Designing a helical minibinder against a diacylglyceryl transferase

The target is a protein from Alphaproteobacteria annotated as a diacylglyceryl transferase, and the sequence may be just one domain of it. The site combines a largely hydrophobic stretch of helix with neighbouring loops and a few charged side chains.

Target sequence: MSAQLETGIVELGNPLDLVEQFAHANSWPYDRPSEEELAAGVDGHWNRYQLWFVWREDIASLQLSCSLDMKVAEHRFEEACALLARINVRLWLGHFDLCPDDGVLMFRHTQFMGDDSEAARNQIEALVEIALTECERFFPAFMFLLWGGKGPEDALASAMLETVGEA

The starting binder, 67 residues long: MSLEEEILEAMFERFEEEMDDPEEREEFYEEAEKFLERAEKHEPSEEDKAMFREMRRMIRELREEER

Backbone model:
């Protein structure tokens, strides 16, 4: 029995319920170990991405993290950070970061969630699509930097020339 | 030339020019093999397949020379 018809909107409960529905609709393998965490796997062109969602109810925020499955050796941190800065100014949403403790590169975004379930669904779908798109767009830049011997400017330029080429 | 090929070429050029440390060289081989495995699974062209096969042969030969 639903009371939502009487209020005129469907209020948002736990946004991870919507993330789970979205992962299921896309046939992505996922695991939800708690009410506050969900992990999903998405096979992309360059990488099998692992998405982590964390719900913080006390601040009404959903955080998405996406691993590039890349680690940066400590002596390369400054170079990697220079590339991160050049990439991040091009992003409309989210950012790439480098964990100083273990050198892991991730895409990360935290989204404030309102009360409207339909709006939240749209936000979640857009967030996931943007995260995967940006990870796919810039994955080659990180490869050129970390393994291809290119500096930050050349690594980004090399990656952007091919992404303009229309896959 | 595909972006996969450009990345692999850059990797091997750097390897030939810069990698003297045995641990770094092994890490390079592992990363190159991981990259090739992913690239081979994502519908490579016939030209790409031939290049990937050649790169795998080069890695095998380099490892054997180092032992």
């Amino acid at each position: 029995m639903s009371a939502q018809l009487e209020t005129g909107i469907v209020e948002l409960g736990n946004p991870l319920d919507l993330v789970e529905q979205f992962a299921h609709a896309n046939s992505w393998p996922y695991d939800r170990p708690s009410e506050e965490e969900l992990a999903a796997g998405v096979d992309g062109h360059w990488n099998r991405y692992q998405l982590w969602f964390v719900w913080r109810e006390d601040i009404a925020s959903l955080q998405l993290s996406c691993s590039l499955d890349m680690k940066v050796a400590e002596h390369r941190f400054e170079e990697a950070c220079a590339l991160l800065a050049r990439i991040n100014v091009r992003l409309w949403l989210g950012h790439f970061d480098l964990c100083p403790d273990d050198g892991v590169l991730m895409f990360r975004h935290t989204q404030f969630m309102g009360d409207d379930s339909e709006a939240a669904r749209n936000q979640i779908e857009a967030l996931v699509e943007i995260a995967l798109t940006e990870c796919e767009r810039f994955f080659p830049a990180f490869m050129f930097l970390l393994w291809g011997g290119k500096g930050p400017e050349d690594a980004l330029a090399s990656a952007m020339l091919e992404t303009v080429g229309e896959a | 030339m595909s972006l996969e090929e450009e990345i692999l070429e850059a990797m091997f050029e750097r390897f030939e020019e810069e990698m003297d440390d045995p641990e770094e060289r092994e890490e390079f081989y592992e990363e190159a093999e991981k990259f090739l495995e992913r690239a081979e699974k994502h519908e490579p062209s016939e030209e790409d397949k031939a290049m990937f096969r050649e790169m795998r042969r080069m890695i095998r030969e380099l490892r054997e020379e180092e032992r």

The binder's first two helices lie against target Pro140, Met143, Phe144 and Trp147, and against the loop carrying target His45 and Trp46. The structures are all predictions, and every effect on binding is computed from the modelled interface rather than measured. Each step makes substitutions in the template, meaning the best design so far, and is compared with it. Substituted residues always belong to the binder.

The first step is Ile7→Thr + Phe28→Leu + Phe35→Val. Ile7, in the first helix, sits against target Trp46, Pro140, Met143 and Phe144. In the second helix, Phe28 touches target Trp147, and Phe35 meets Trp46 and Met143. Predicted binding is greatly reduced, and the binder cannot be placed reliably. All three replacements are smaller, so lost hydrophobic surface is a likely cause.

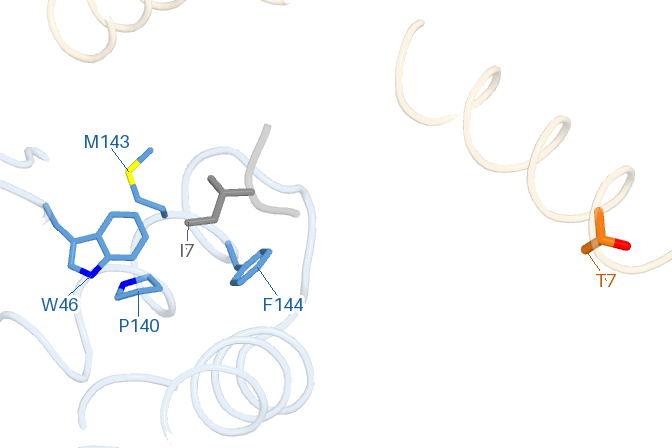
Ile7→Thr with target Trp46, Pro140, Met143 and Phe144, with the old side chain gray, the new one orange and target residues blue, as in all close-ups. Here and below, any dashes link polar atoms that lie close in one sampled model; some don't hold up in repeat predictions, and the text doesn't count them.

Next comes Met19→Leu, at a loop position with no consistent target contact. Predicted binding is essentially unchanged, and the template stays. Leucine also stays clear of the target, which probably explains the indifference.

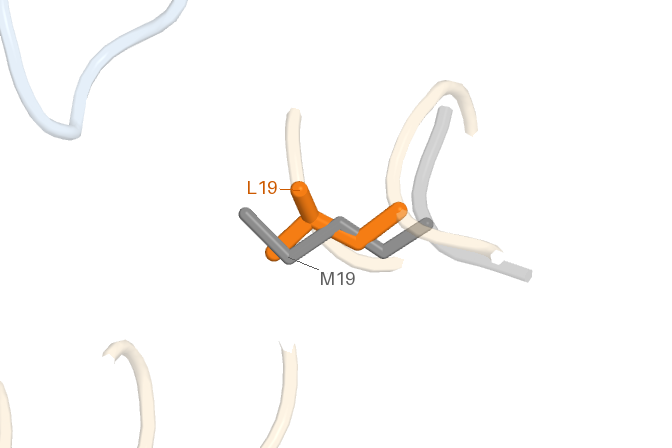
Met19→Leu, with no target residue near enough to draw.

Step three is Glu6→Arg + Glu24→Asp + Phe35→Ile. Glu6 rests on target Phe144, Glu24 has no lasting contact, and Phe35 bridges target Trp46 and Met143. The combination is predicted to weaken binding sharply. Arg6 keeps Phe144 and adds target Leu161 and a hydrogen bond to the Ser158 backbone, while Asp24 grazes Trp147. Ile35 retains only Met143, although binder Arg38 now reaches Trp46. Binder Met11 loses Met143, and binder Lys34 loses its salt bridge to target Asp69. Removing the ring at 35 may loosen the surrounding packing, but that substitution is not isolated.

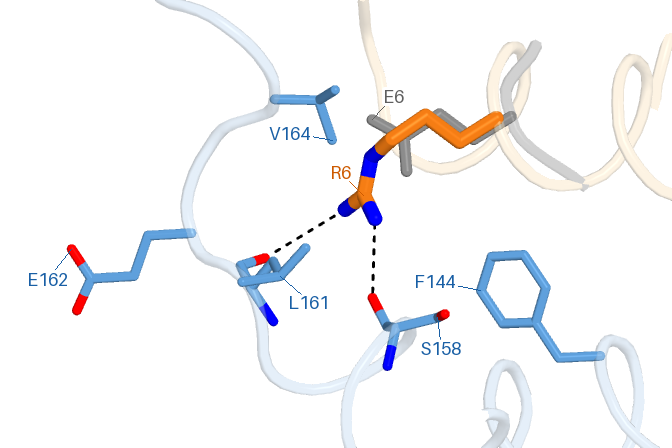
Glu6→Arg with target Phe144, Ser158, Leu161, Glu162 and Val164.

Step four combines Leu3→Arg + Ile7→Trp + Met11→Asp + Phe35→Trp. Leu3 covers target Trp46, Pro140 and Phe144, Met11 touches Met143 and Trp147, and Ile7 and Phe35 share Trp46 and Met143. Predicted binding falls steeply, with no dependable placement. Two charges and two bulky rings all land on a greasy surface, so both burial of charge and crowding are plausible.

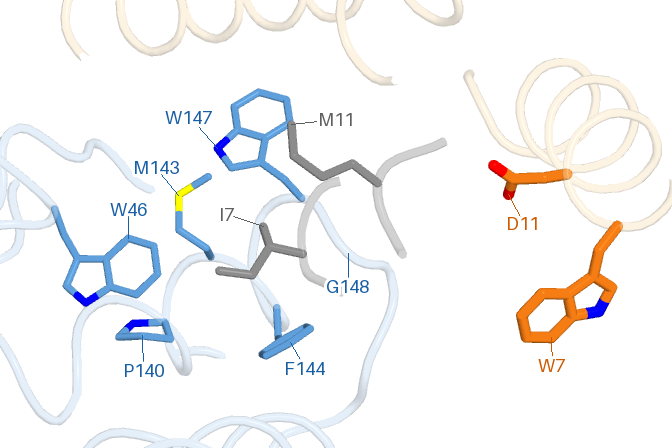
Ile7→Trp and Met11→Asp with target Trp46, Pro140, Met143, Phe144, Trp147 and Gly148.

In step five the substitutions are Glu4→Asn + Glu27→Met + Phe28→Trp + Phe35→Tyr. Glu4 hydrogen-bonds to target His45 and touches Trp46, Glu27 and Phe28 flank Trp147, and Phe35 lies on Trp46 and Met143. Predicted binding is much reduced, and the docking becomes uncertain. Tyrosine's hydroxyl may fit poorly in the nonpolar space at 35, though the other substitutions could contribute.

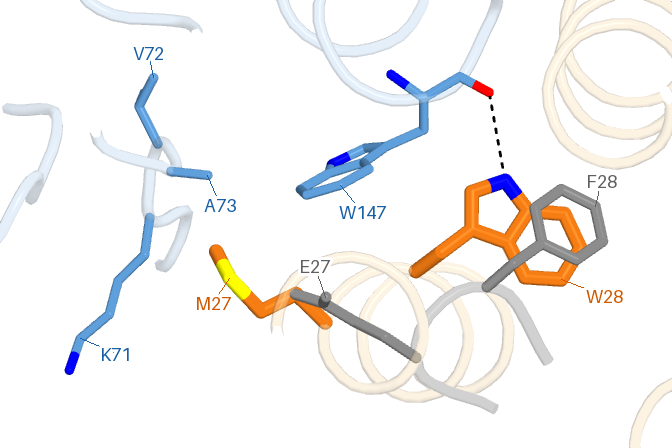
Glu27→Met and Phe28→Trp with target Lys71, Val72, Ala73 and Trp147.

Step six is Glu31→Val alone, where the second helix presents a glutamate to target Trp147. This is predicted to strengthen binding, and Val31 enters the template. Valine touches the same tryptophan, so the benefit probably comes from placing a compact nonpolar group against the ring instead of a carboxylate that prefers water.

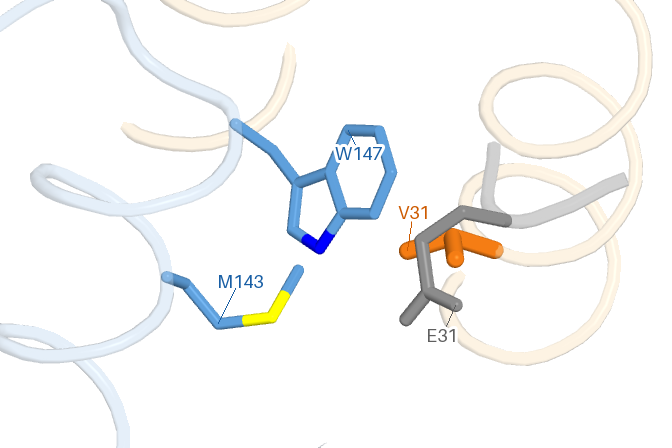
Glu31→Val with target Met143 and Trp147.

Step seven tries Leu3→Ala + Ile7→Met + Arg14→Lys + Val31→Ile. Leu3 and Ile7 cover target Trp46, Pro140 and Phe144, and Val31 touches Trp147. Arg14, in the first helix, hydrogen-bonds to the target Leu146 backbone and lies over Gly148 and Gly149, near the like charge of target Arg76. Predicted binding drops a long way, and no trustworthy pose emerges. Three swaps look conservative, but together with a shortened side chain at 3 they may spoil a close fit.

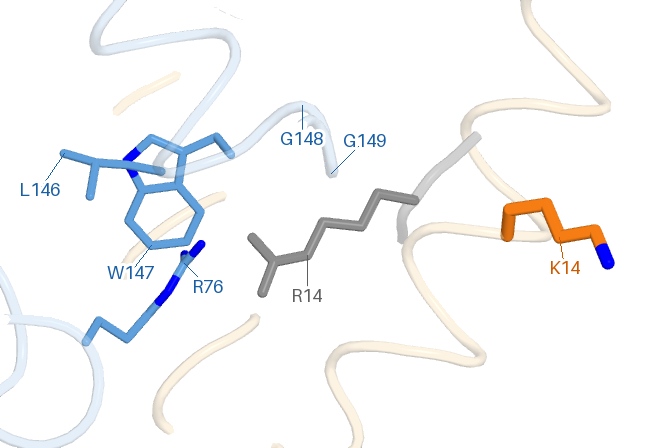
Arg14→Lys with target Arg76, Leu146, Trp147, Gly148 and Gly149.

Step eight is Met11→Asp + Arg14→Lys + Val31→Ala. Met11 and Val31 both contact target Trp147, Met11 also meets Met143, and Arg14 lies along the glycine loop. The set is predicted to weaken binding greatly, leaving the binder's position unresolved. A new charge and a smaller side chain probably deprive Trp147 of nonpolar cover.

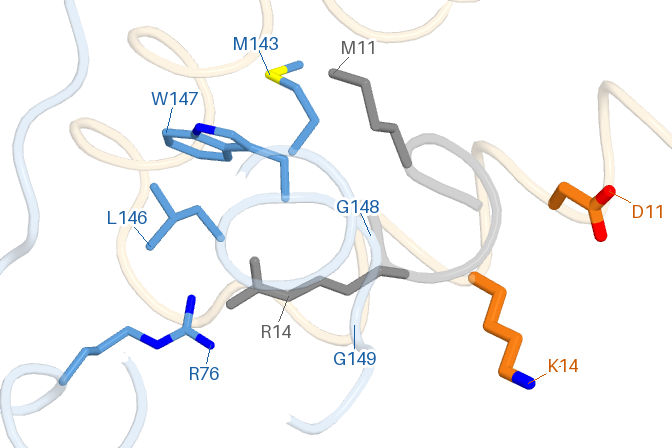
Met11→Asp and Arg14→Lys with target Arg76, Met143, Leu146, Trp147, Gly148 and Gly149.

Step nine, Arg38→Asn, concerns a second-helix residue that in the current template forms a salt bridge with target Asp43, hydrogen-bonds to the Gly44 backbone and touches Asn47. Predicted binding is about the same, so arginine stays. Asparagine hydrogen-bonds to the backbone of target His45 and Trp46, perhaps trading one set of polar contacts for a comparable one.

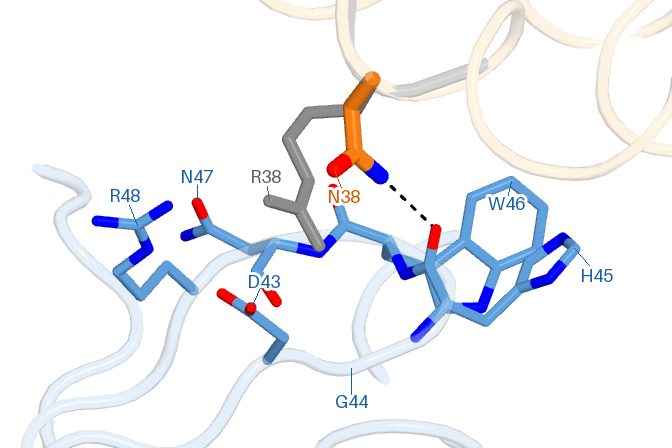
Arg38→Asn with target Asp43, Gly44, His45, Trp46, Asn47 and Arg48.

Step ten is Arg14→Tyr, replacing the residue that bonds to the target Leu146 backbone close to Arg76. Predicted binding hardly moves, and the substitution is not kept. Tyrosine lies against target Trp147, Gly148 and Gly149. Added ring contact and relief of charge repulsion may roughly offset the lost hydrogen bond.

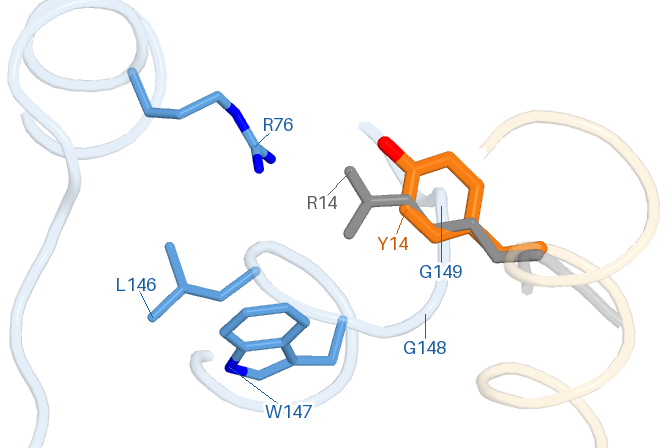
Arg14→Tyr with target Arg76, Leu146, Trp147, Gly148 and Gly149.

Step eleven brings Glu4→Asp + Ala10→Arg + Met11→Phe + Arg14→Pro, all in the first helix. Glu4 contacts target His45 and Trp46, Ala10 nestles against Phe144 and Gly148, Met11 meets Met143 and Trp147, and Arg14 follows the glycine loop. Predicted binding is heavily reduced, without a credible pose. Arginine may not fit in alanine's space, and a proline this far into a helix could distort it.

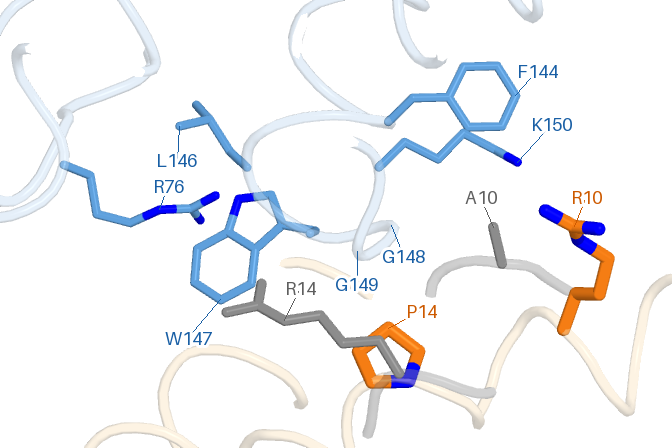
Ala10→Arg and Arg14→Pro with target Arg76, Phe144, Leu146, Trp147, Gly148, Gly149 and Lys150.

Step twelve is Glu4→Phe + Ile7→Phe + Ala10→Asn + Phe35→Trp. Glu4, Ile7 and Phe35 surround target Trp46, while Ala10 faces Phe144 and Gly148. These are predicted to weaken binding severely, and the placement is again unreliable. Every replacement is larger, which suggests overcrowding.

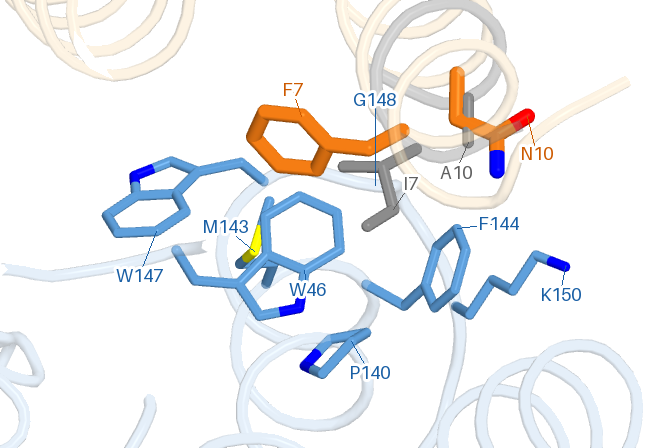
Ile7→Phe and Ala10→Asn with target Trp46, Pro140, Met143, Phe144, Trp147, Gly148 and Lys150.

Step thirteen is Phe28→Trp + Ala50→Glu + Met51→Thr. Phe28 touches target Trp147, while the other two sit in the third helix without regular target contact. Predicted binding is improved, and all three join the template. Only Trp28 meets the target, still at Trp147, so its broader ring is a reasonable explanation, though indirect effects from the third helix cannot be excluded. Trp28 also appeared in step five, which suggests that the trouble there lay with its companions.

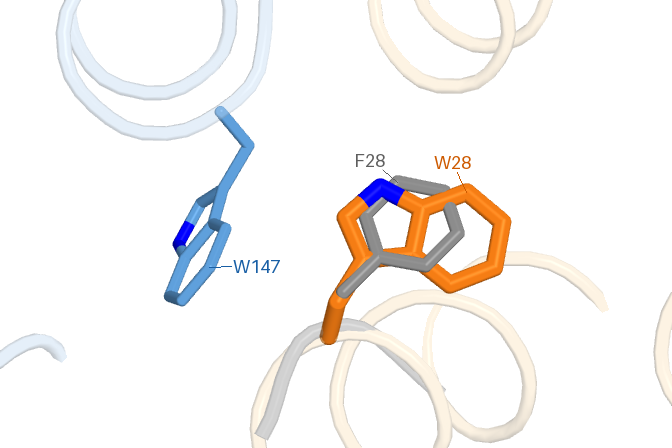
Phe28→Trp with target Trp147.

Step fourteen is Glu6→Gln, at a residue that now only brushes target Phe144 and Ser158. Predicted binding is effectively unchanged, and glutamate remains. Glutamine makes a hydrogen bond to target Glu162, but at this edge of the site it may be worth little more than a bond to water.

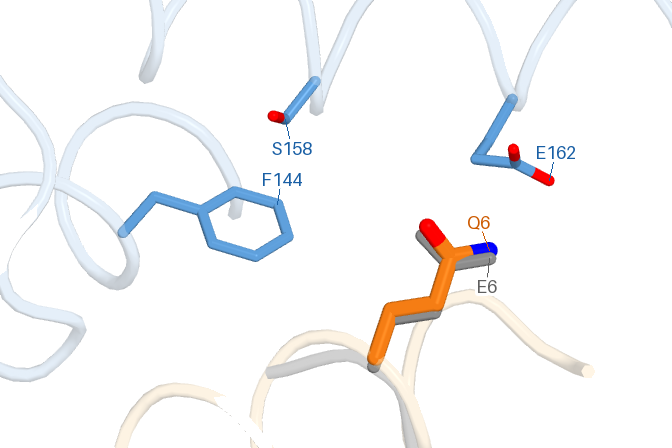
Glu6→Gln with target Phe144, Ser158 and Glu162.

Step fifteen combines Glu4→Pro + Arg14→Tyr + Met19→Leu + Glu33→Leu. Glu4 contacts target His45 and Trp46, Arg14 bonds to the Leu146 backbone, Met19 now skims Trp147, and Glu33 has no persistent contact. The combination is predicted to strengthen binding and becomes the template. Pro4 keeps Trp46 but gives up the His45 hydrogen bond, Tyr14 adds Trp147, Leu19 still only skims it, and Leu33 stays off the target. Binder Val31 gains target Met143, while binder Arg38 loses Asn47. Proline is often well tolerated in a helix's first turn. Still, Tyr14 and Leu19 were each neutral alone in earlier templates, and the contacts do not settle where the gain comes from.

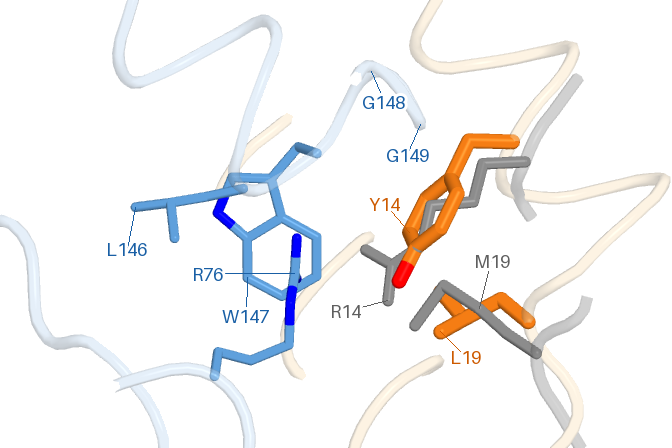
Arg14→Tyr and Met19→Leu with target Arg76, Leu146, Trp147, Gly148 and Gly149.

Step sixteen is Met11→Tyr + Glu24→Thr + Phe35→Trp + Glu37→Lys. Met11 and Phe35 share target Met143, Glu24 lightly touches His75 and Trp147, and Glu37 grazes Arg48. Predicted binding is far weaker, with no convincing pose. The larger rings may crowd Met143, and lysine may be repelled by Arg48.

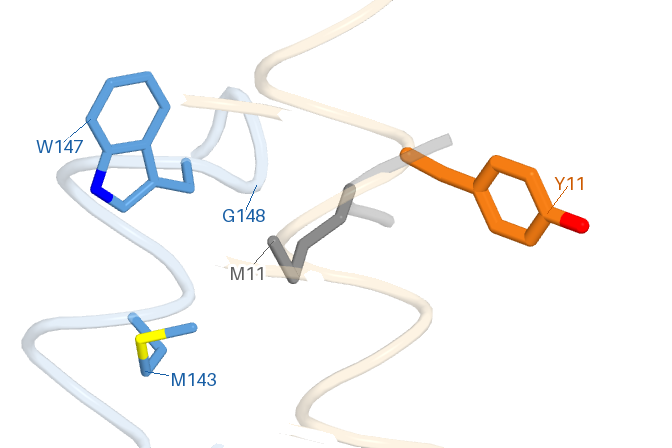
Met11→Tyr with target Met143, Trp147 and Gly148.

The best design is the one from step fifteen, carrying Glu4→Pro + Arg14→Tyr + Met19→Leu + Phe28→Trp + Glu31→Val + Glu33→Leu + Ala50→Glu + Met51→Thr. Its interface is modelled with confidence, and its predicted binding is much stronger than that of the starting binder.

Final sequence: MSLPEEILEAMFEYFEEELDDPEEREEWYEVALKFLERAEKHEPSEEDKETFREMRRMIRELREEER

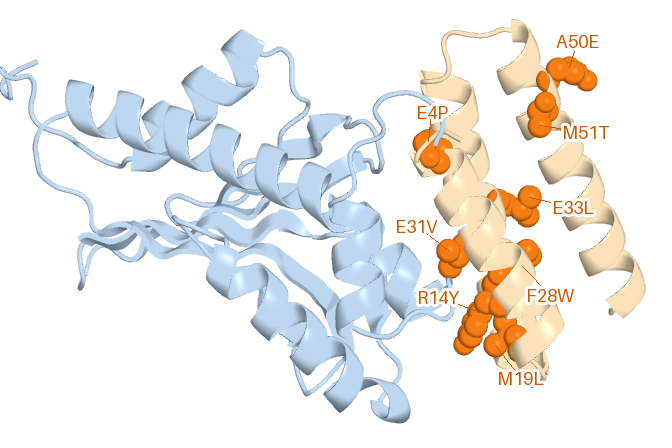
The whole final complex, with the target pale blue, the binder pale orange and the side chains that differ from the start as orange spheres.

For this target, the predictions favor a closely fitted hydrophobic core. Binder Leu3, Ile7, Met11 and Phe35 cover target Trp46, Pro140, Met143, Phe144 and Trp147, with a small Ala10 against Phe144 and Gly148. Every large predicted loss involved position 7, 11 or 35, although always alongside other substitutions. The room for improvement appears to lie around target Trp147, where a compact nonpolar valine at 31 has the clearest support, and aromatic residues at 28 and 14 belong to favored combinations.

At the rim, binder Lys34 pairs with target Asp69, binder Arg38 and Lys41 pair with Asp43, and binder His42 bonds to the Gly44 backbone. Polar swaps at 6 and 38 made little predicted difference. The predictions argue against putting charge into the core, shrinking or enlarging its side chains, and placing proline in the body of the first helix.